A tyrosine on a helix of the ribonuclease P protein component marked this binding site, with arginines beside it and a partly hydrophobic sheet nearby.

Target sequence: MHRKLRLRKREDFNVVYRYGRSFANSQFVVYWRKRSQRGTFRMGVSASSKLGGAVVRNRLRRMVKEIIRLNAVKLLEDTDLILIVRKPALSLPYKEMEGSILHVLRKAGLLKGSNPNSVNGTPAYQRGNHSNNRSGKKGK

Starting minibinder, 79 residues: EPVNPPDEVEFIFEAILEGLETEKQLREIMKTIKIVFRKELRKGIRAGGSKKEIKKLIRVGKNKIKKVKRMIRKVLAAQ

The two are predicted to dock like this:
């Protein structure tokens, strides 16, 4: 992955964790934070030692970075993000891993031109009523 | 904002701890863990999480803070 697209400093990771938002699907957690400084997205990958030894974890990081590199044009700019690999991702072949990463990014609203139902949707409260529309008359 | 279940929050904390070896790194991560714990707890409360889920988040956070304190003591003892 190109060096300018990486979160490199531990401090940059800490800022995203402390002040960013998060969302998860079955295979990944994404933390992200919009930057005030303009530029491309930057990303990091975290893989807990609970996933396996260093060889396994490094392979997972490389796969995630490659998937992000190949989909970079779809990602929002001005954003720092961290993908955290969860255990169920260990068994995914590459194509399914790519689908899961795109899914978590789409649900988090991090893909260009996507307008998913926002994770923060703005529902009114509900309403809620029993299906009756009323025309406003009641026995008089 | 959907709530992260307690097991996801615990896994987030383990990912944050990845690869840290020095007292300085662990103390900075302790600060990060506390901030993330409060944020995830507030998120769960705002999303209307059940009392059971909220209690689990509190327990996860407290246990992780204790774990990081033990890691710091181990590093200090090894010096």

All structures and binding outcomes described here were computed, not measured.

That tyrosine, target Y17, met I16 from the binder's first helix and T32 and V36 from its second. The first helix also covered target V29, Y31 and I84 on the sheet, while the second ran past target R18. Each step was compared with the parent sequence, meaning the best design up to that point.

## Step 1: L20A

With L20A, predicted affinity was much higher, and the variant became the parent sequence. In the loop between the binder's helices, leucine had rested against target R10. Alanine hardly reached that arginine, which now met binder Q25. The smaller side chain may have let R10 settle more comfortably against the binder.

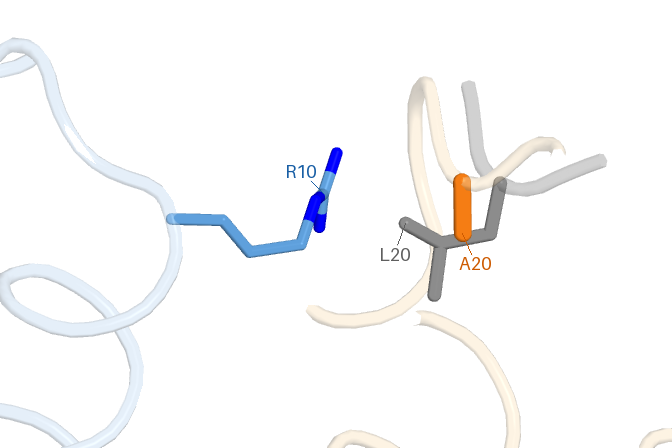
L20A beside target R10, with the old side chain in gray, the new one in orange and the target in blue. Dashes in these pictures mark polar contacts in a single prediction; a bond that most other predictions lack is treated as absent in the text.

## Step 2: E14Y/T32Y

E14Y/T32Y underperformed severely in silico and was dropped. Binder E14 had lain against target K50, while T32 had hydrogen-bonded to target N14 and R18 and touched Y17. The variant could not be placed reliably. Crowding at position 32 was plausible, but the pair did not separate the two mutations.

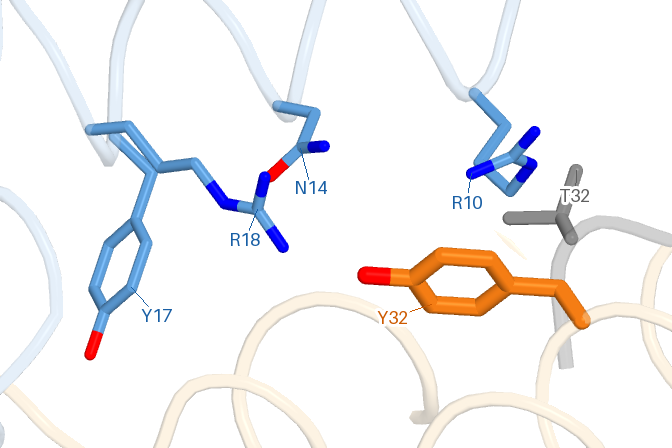
T32Y with target R10, N14, Y17 and R18.

## Step 3: I12K

I12K was computed to be unfavorable and was not kept. Isoleucine in the first helix had covered target V29, Y31 and I84. Lysine no longer reached I84, and binder P2 and K39 also lost contacts. A positive charge probably suited this hydrophobic patch poorly, especially on so basic a protein.

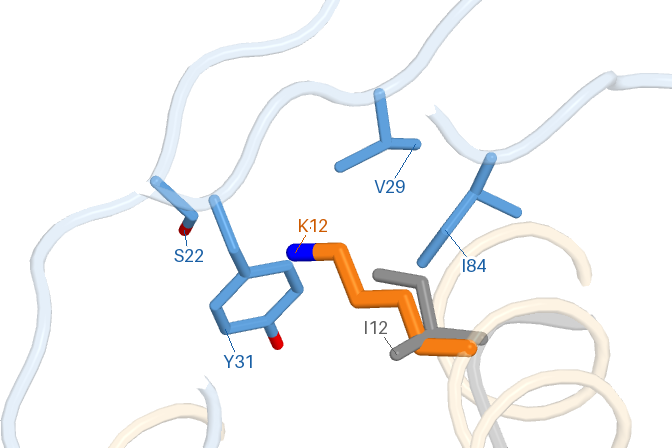
I12K with target S22, V29, Y31 and I84.

## Step 4: T32W

T32W made the modelled interaction far weaker, so the parent sequence stood. No trustworthy binding arrangement emerged. Threonine had fitted closely among target N14, Y17 and R18, and an indole ring probably could not, which suggested that tyrosine had faced the same difficulty in step 2.

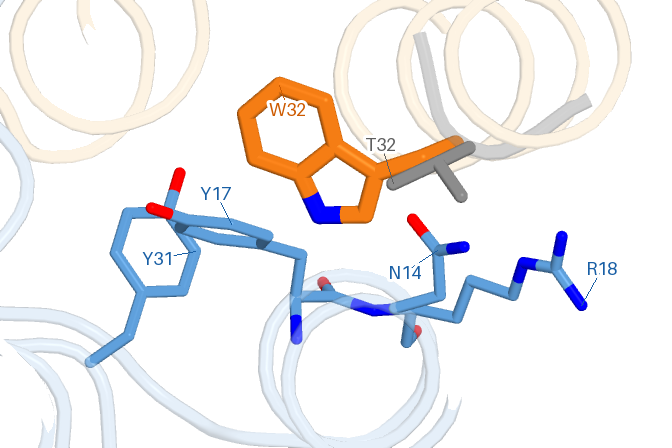
T32W laid onto the earlier design's pose, with target N14, Y17, R18 and Y31.

## Step 5: E14S/E18W

The calculation strongly disfavored E14S/E18W, and it was discarded. In the binder's loop, E18 had formed a salt bridge with target R61 and lain against A47 and S48. Replacing it with a large neutral ring may have disrupted that fit, but the variant's placement was uncertain, and E14S, near target K50, could have contributed.

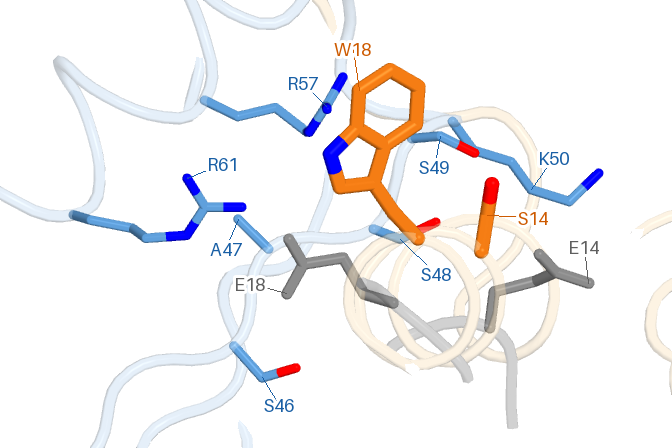
E14S/E18W laid onto the earlier design's pose, with target residues including A47, S48, K50 and R61.

## Step 6: I16D

Predicted affinity was much lower with I16D, which was rejected. Isoleucine had packed against target Y17, whereas aspartate touched R10 instead. Binder I12 and E14 picked up contacts, but F11 lost target L51, V85 and R86. The tyrosine seemed to need a hydrophobic partner here, despite the positive charge around it.

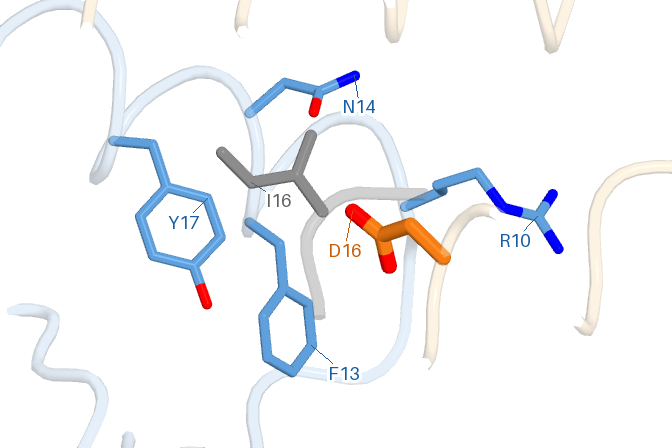
I16D with the old binder laid onto the new pose, showing target R10, F13, N14 and Y17.

## Step 7: I35V/K43H

I35V/K43H underperformed in silico and was set aside. In the second helix, valine still touched target R18, while histidine lost the marginal contact lysine had made with target S22. Binder F11 also left target V85. These small changes did not clearly explain the result or implicate either mutation.

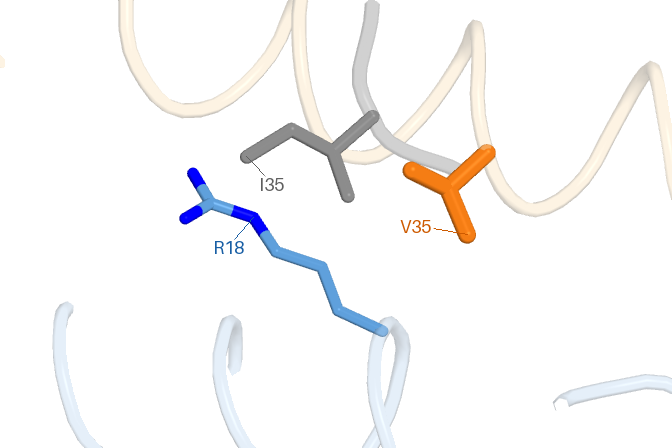
I35V beside target R18.

## Step 8: E1Q/P2I

E1Q/P2I left predicted affinity about the same, and the parent sequence was retained. The binder's N-terminal loop gave up its salt bridge to target R21 and its packing against F23. The lack of a clear penalty suggested that these contacts mattered little, as is common at flexible chain ends.

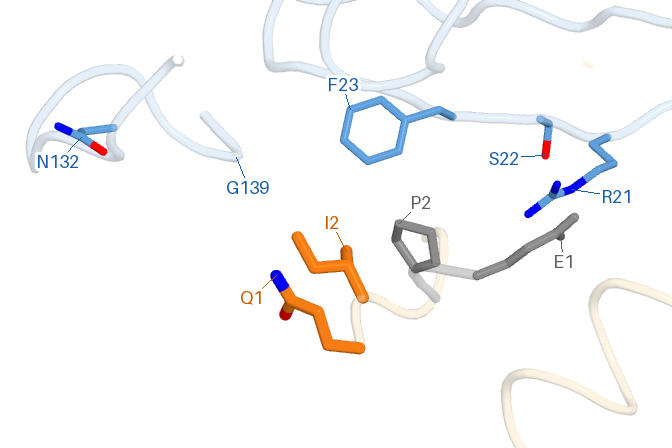
E1Q/P2I with target residues including R21, S22 and F23.

## Step 9: A15V

A15V was computed to be roughly neutral and was not adopted. Valine kept the first helix against target I84 but lost alanine's backbone hydrogen bond to S46. Binder F11 and I12 shed some packing, while E18 gained a hydrogen bond to target S49. The interface apparently absorbed the extra bulk without benefit.

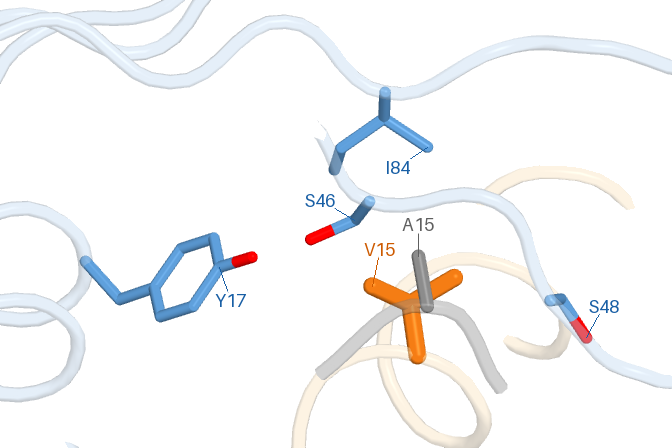
A15V with target Y17, S46, S48 and I84.

## Step 10: E14D

The modelled interaction hardly changed with E14D, so the parent sequence stayed. The shorter acid remained against target K50 and formed a salt bridge with it, while binder I12 lost touch with target V29. Exposed ion pairs compete with water, which may be why this one brought no net gain.

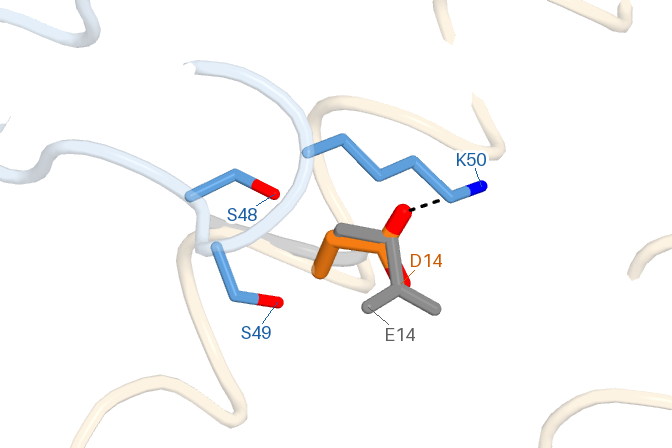
E14D with target S48, S49 and K50.

## Step 11: I35W

I35W was disfavored by the calculation and went no further. Tryptophan preserved isoleucine's contact with target R18, hydrogen-bonded to that residue's backbone and reached target Y19. The added contacts did not explain the decline, though fitting so large a ring may have carried a cost.

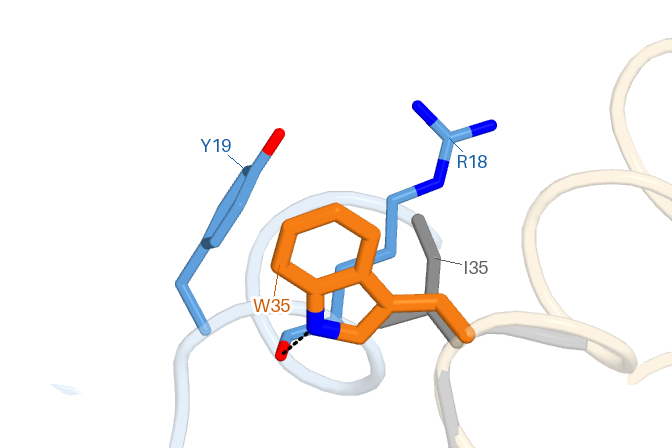
I35W with target R18 and Y19.

## Step 12: P2W/E28Y

For P2W/E28Y, predicted affinity was far lower, and neither mutation was kept. Tyrosine in the second helix lay against target E11, N14 and R18 but could not reproduce glutamate's salt bridge to R18. Binder position 2 shifted from target F23 to A24, and F11 and I12 lost some packing. Either the missing charge or the added bulk could have been responsible.

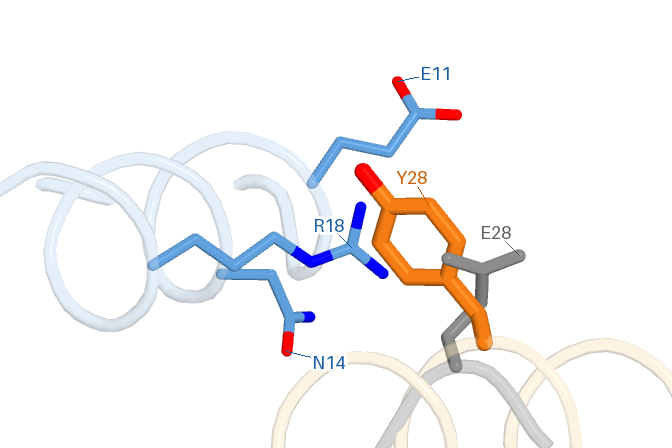
E28Y with target E11, N14 and R18.

## Step 13: E28D/K43R

E28D/K43R weakened the modelled interaction and was dropped. Aspartate kept the backbone hydrogen bond to target R18 but lost the salt bridge, and binder K31 brought its own positive charge close to R18. Binder R43 gained a hydrogen bond to target S22. Glutamate's longer reach may have mattered, although E28D was not tested alone.

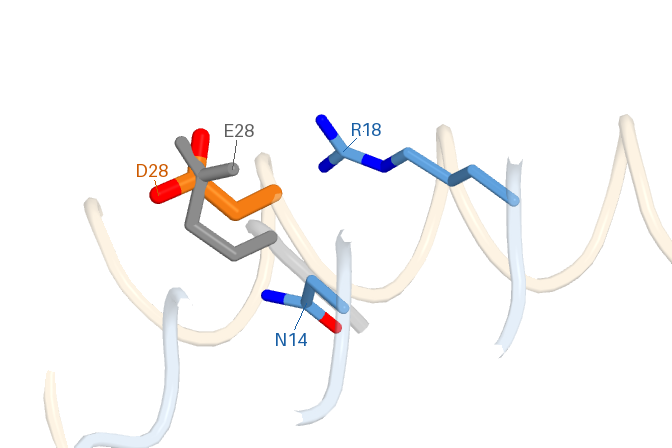
E28D with target N14 and R18.

## Step 14: F11D/I29A

F11D/I29A outperformed the parent sequence in silico and replaced it. Phenylalanine in the first helix had contacted target S48, L51 and the stretch from I84 to K87. Aspartate exchanged that packing for salt bridges to target K50 and R86. In the second helix, alanine largely withdrew from target R10, echoing L20A. Better charge matching, more room for R10, or both could have explained the gain.

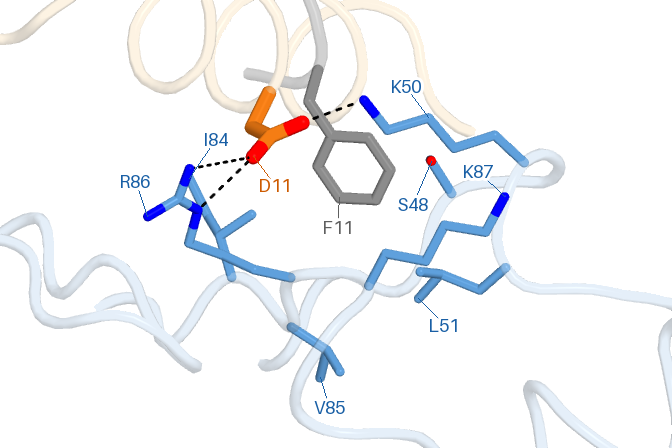
F11D with target residues including K50, L51, I84 and R86.

## Step 15: E8K/D11T

E8K/D11T performed about as well as the parent sequence in silico and was not carried forward. The mutated positions lost their salt bridges, though both still touched target R86, and lysine reached V29. Binder E10 took over the pairing with target K50, suggesting that neighboring acids on the first helix could stand in for one another.

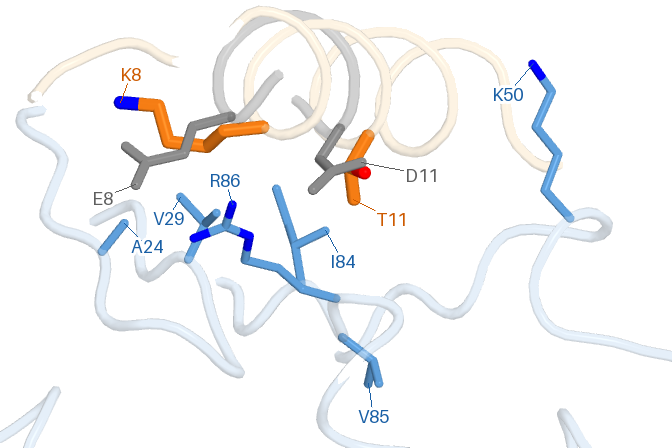
E8K/D11T with target residues including A24, V29, K50 and R86.

## Step 16: E8V

E8V was computed to be favorable and entered the parent sequence. Valine stayed against target A24 but gave up glutamate's salt bridge to R86. Binder P2 returned to target F23, and binder E10 replaced D11 as the partner of target K50. A compact nonpolar group may have suited this part of the sheet, with binder D11 still available to pair with target R86.

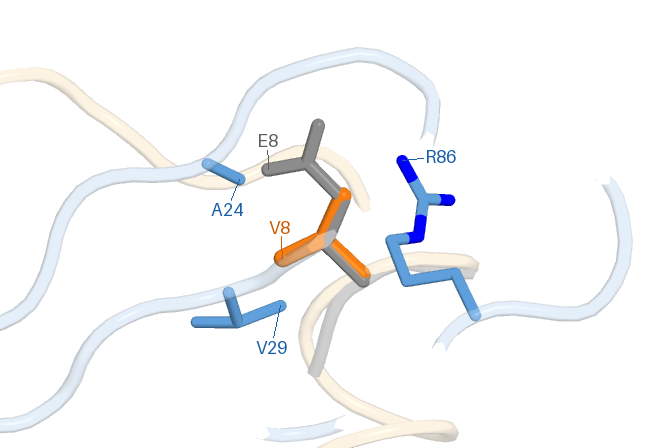
E8V with target A24, V29 and R86.

## Step 17: E18V

With E18V, predicted affinity was essentially unchanged, and glutamate was retained. Valine kept the loop's backbone hydrogen bond to target R10 and touched S48, but lost the salt bridge to R61 and the hydrogen bonds to S46 and A47. Those bonds therefore seemed dispensable, making lost charge at position 18 a less likely explanation for step 5.

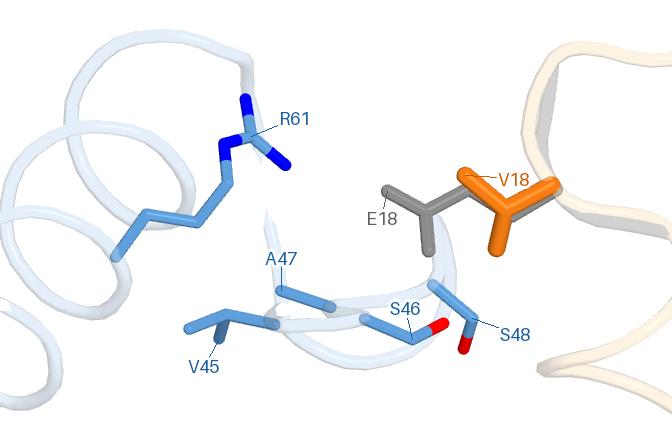
E18V with target V45, S46, A47, S48 and R61.

## Step 18: T32I

The calculation was indifferent to T32I, and the parent sequence stood. Isoleucine rested against target N14 and Y17 without threonine's hydrogen bonds, and binder E28 and K31 lost contacts with target R18. Set beside T32W, this suggested that size mattered more than polarity at position 32. It also cast doubt on any strict need for the E28 salt bridge.

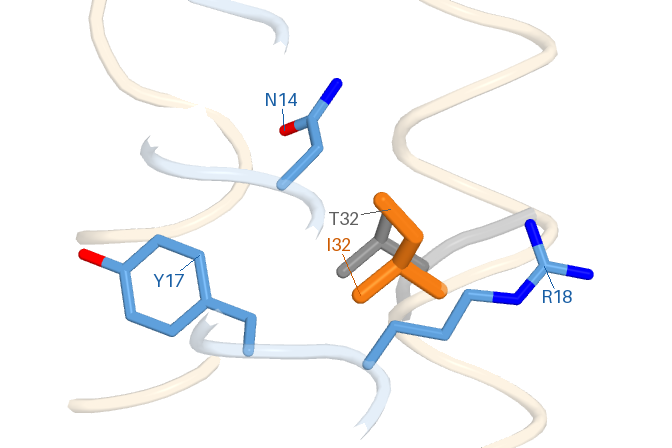
T32I with target N14, Y17 and R18.

## Step 19: V8E/E28T

The modelled interaction got weaker with V8E/E28T, which was not kept. Binder E8 recovered its salt bridge to target R86, while T28 held only the backbone hydrogen bond to target R18. Because V8E undid the favorable mutation of step 16, it may have accounted for the decline, leaving the share due to E28T uncertain.

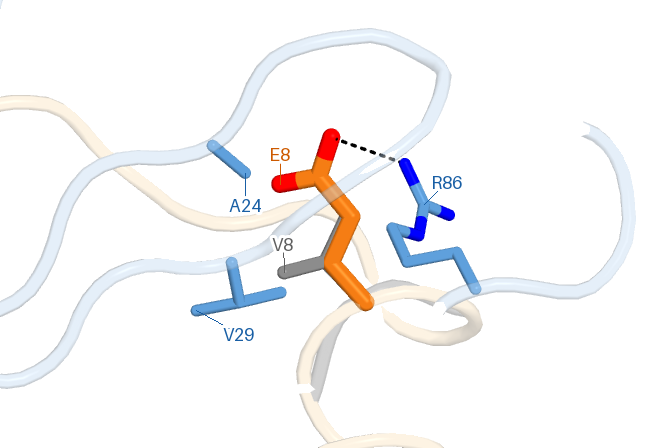
V8E with target A24, V29 and R86.

## The final design

The best design came from step 16 and carried E8V/F11D/L20A/I29A. Its predicted affinity was much higher than that of the start, and its interface was modelled with confidence.

Final sequence: EPVNPPDVVEDIFEAILEGAETEKQLREAMKTIKIVFRKELRKGIRAGGSKKEIKKLIRVGKNKIKKVKRMIRKVLAAQ

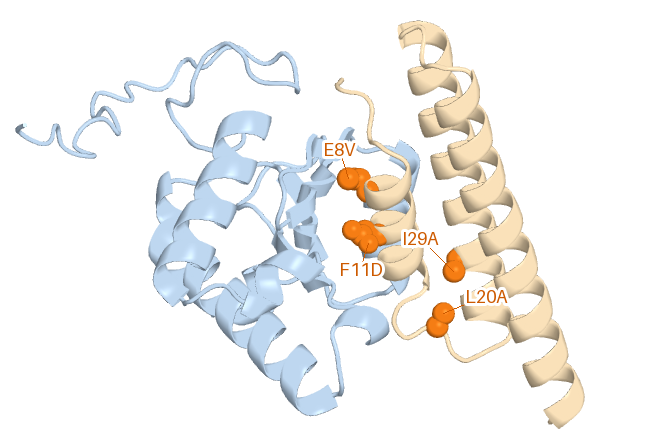
The whole final complex, with the target in pale blue, the binder in pale orange and the side chains that differ from the start as orange spheres.

## What the predictions favored

The predictions favored a hydrophobic center, with binder I12 on target V29, Y31 and I84, and binder I16 on target Y17. Nearby, compact side chains fitted: alanine or valine at binder position 15, threonine or isoleucine at 32, and isoleucine at 35. Valine was preferred to glutamate at position 8. Near target R10, alanine was strongly favored over leucine at binder position 20, while alanine at 29 was favored only as tested, together with F11D.

Around that center, binder acids faced the target's basic residues: D7 and D11 met R86, E10 met K50, E18 met R61, and E28 met R18. Individual salt bridges often appeared replaceable. Glutamate remained the safest choice at position 28, although every unfavorable replacement there came with another mutation.

The calculations argued against lysine at binder position 12, aspartate at 16, and tryptophan at 32 or 35. Every paired mutation that introduced a large aromatic ring was also strongly disfavored, and extra contacts alone were a poor guide to predicted affinity.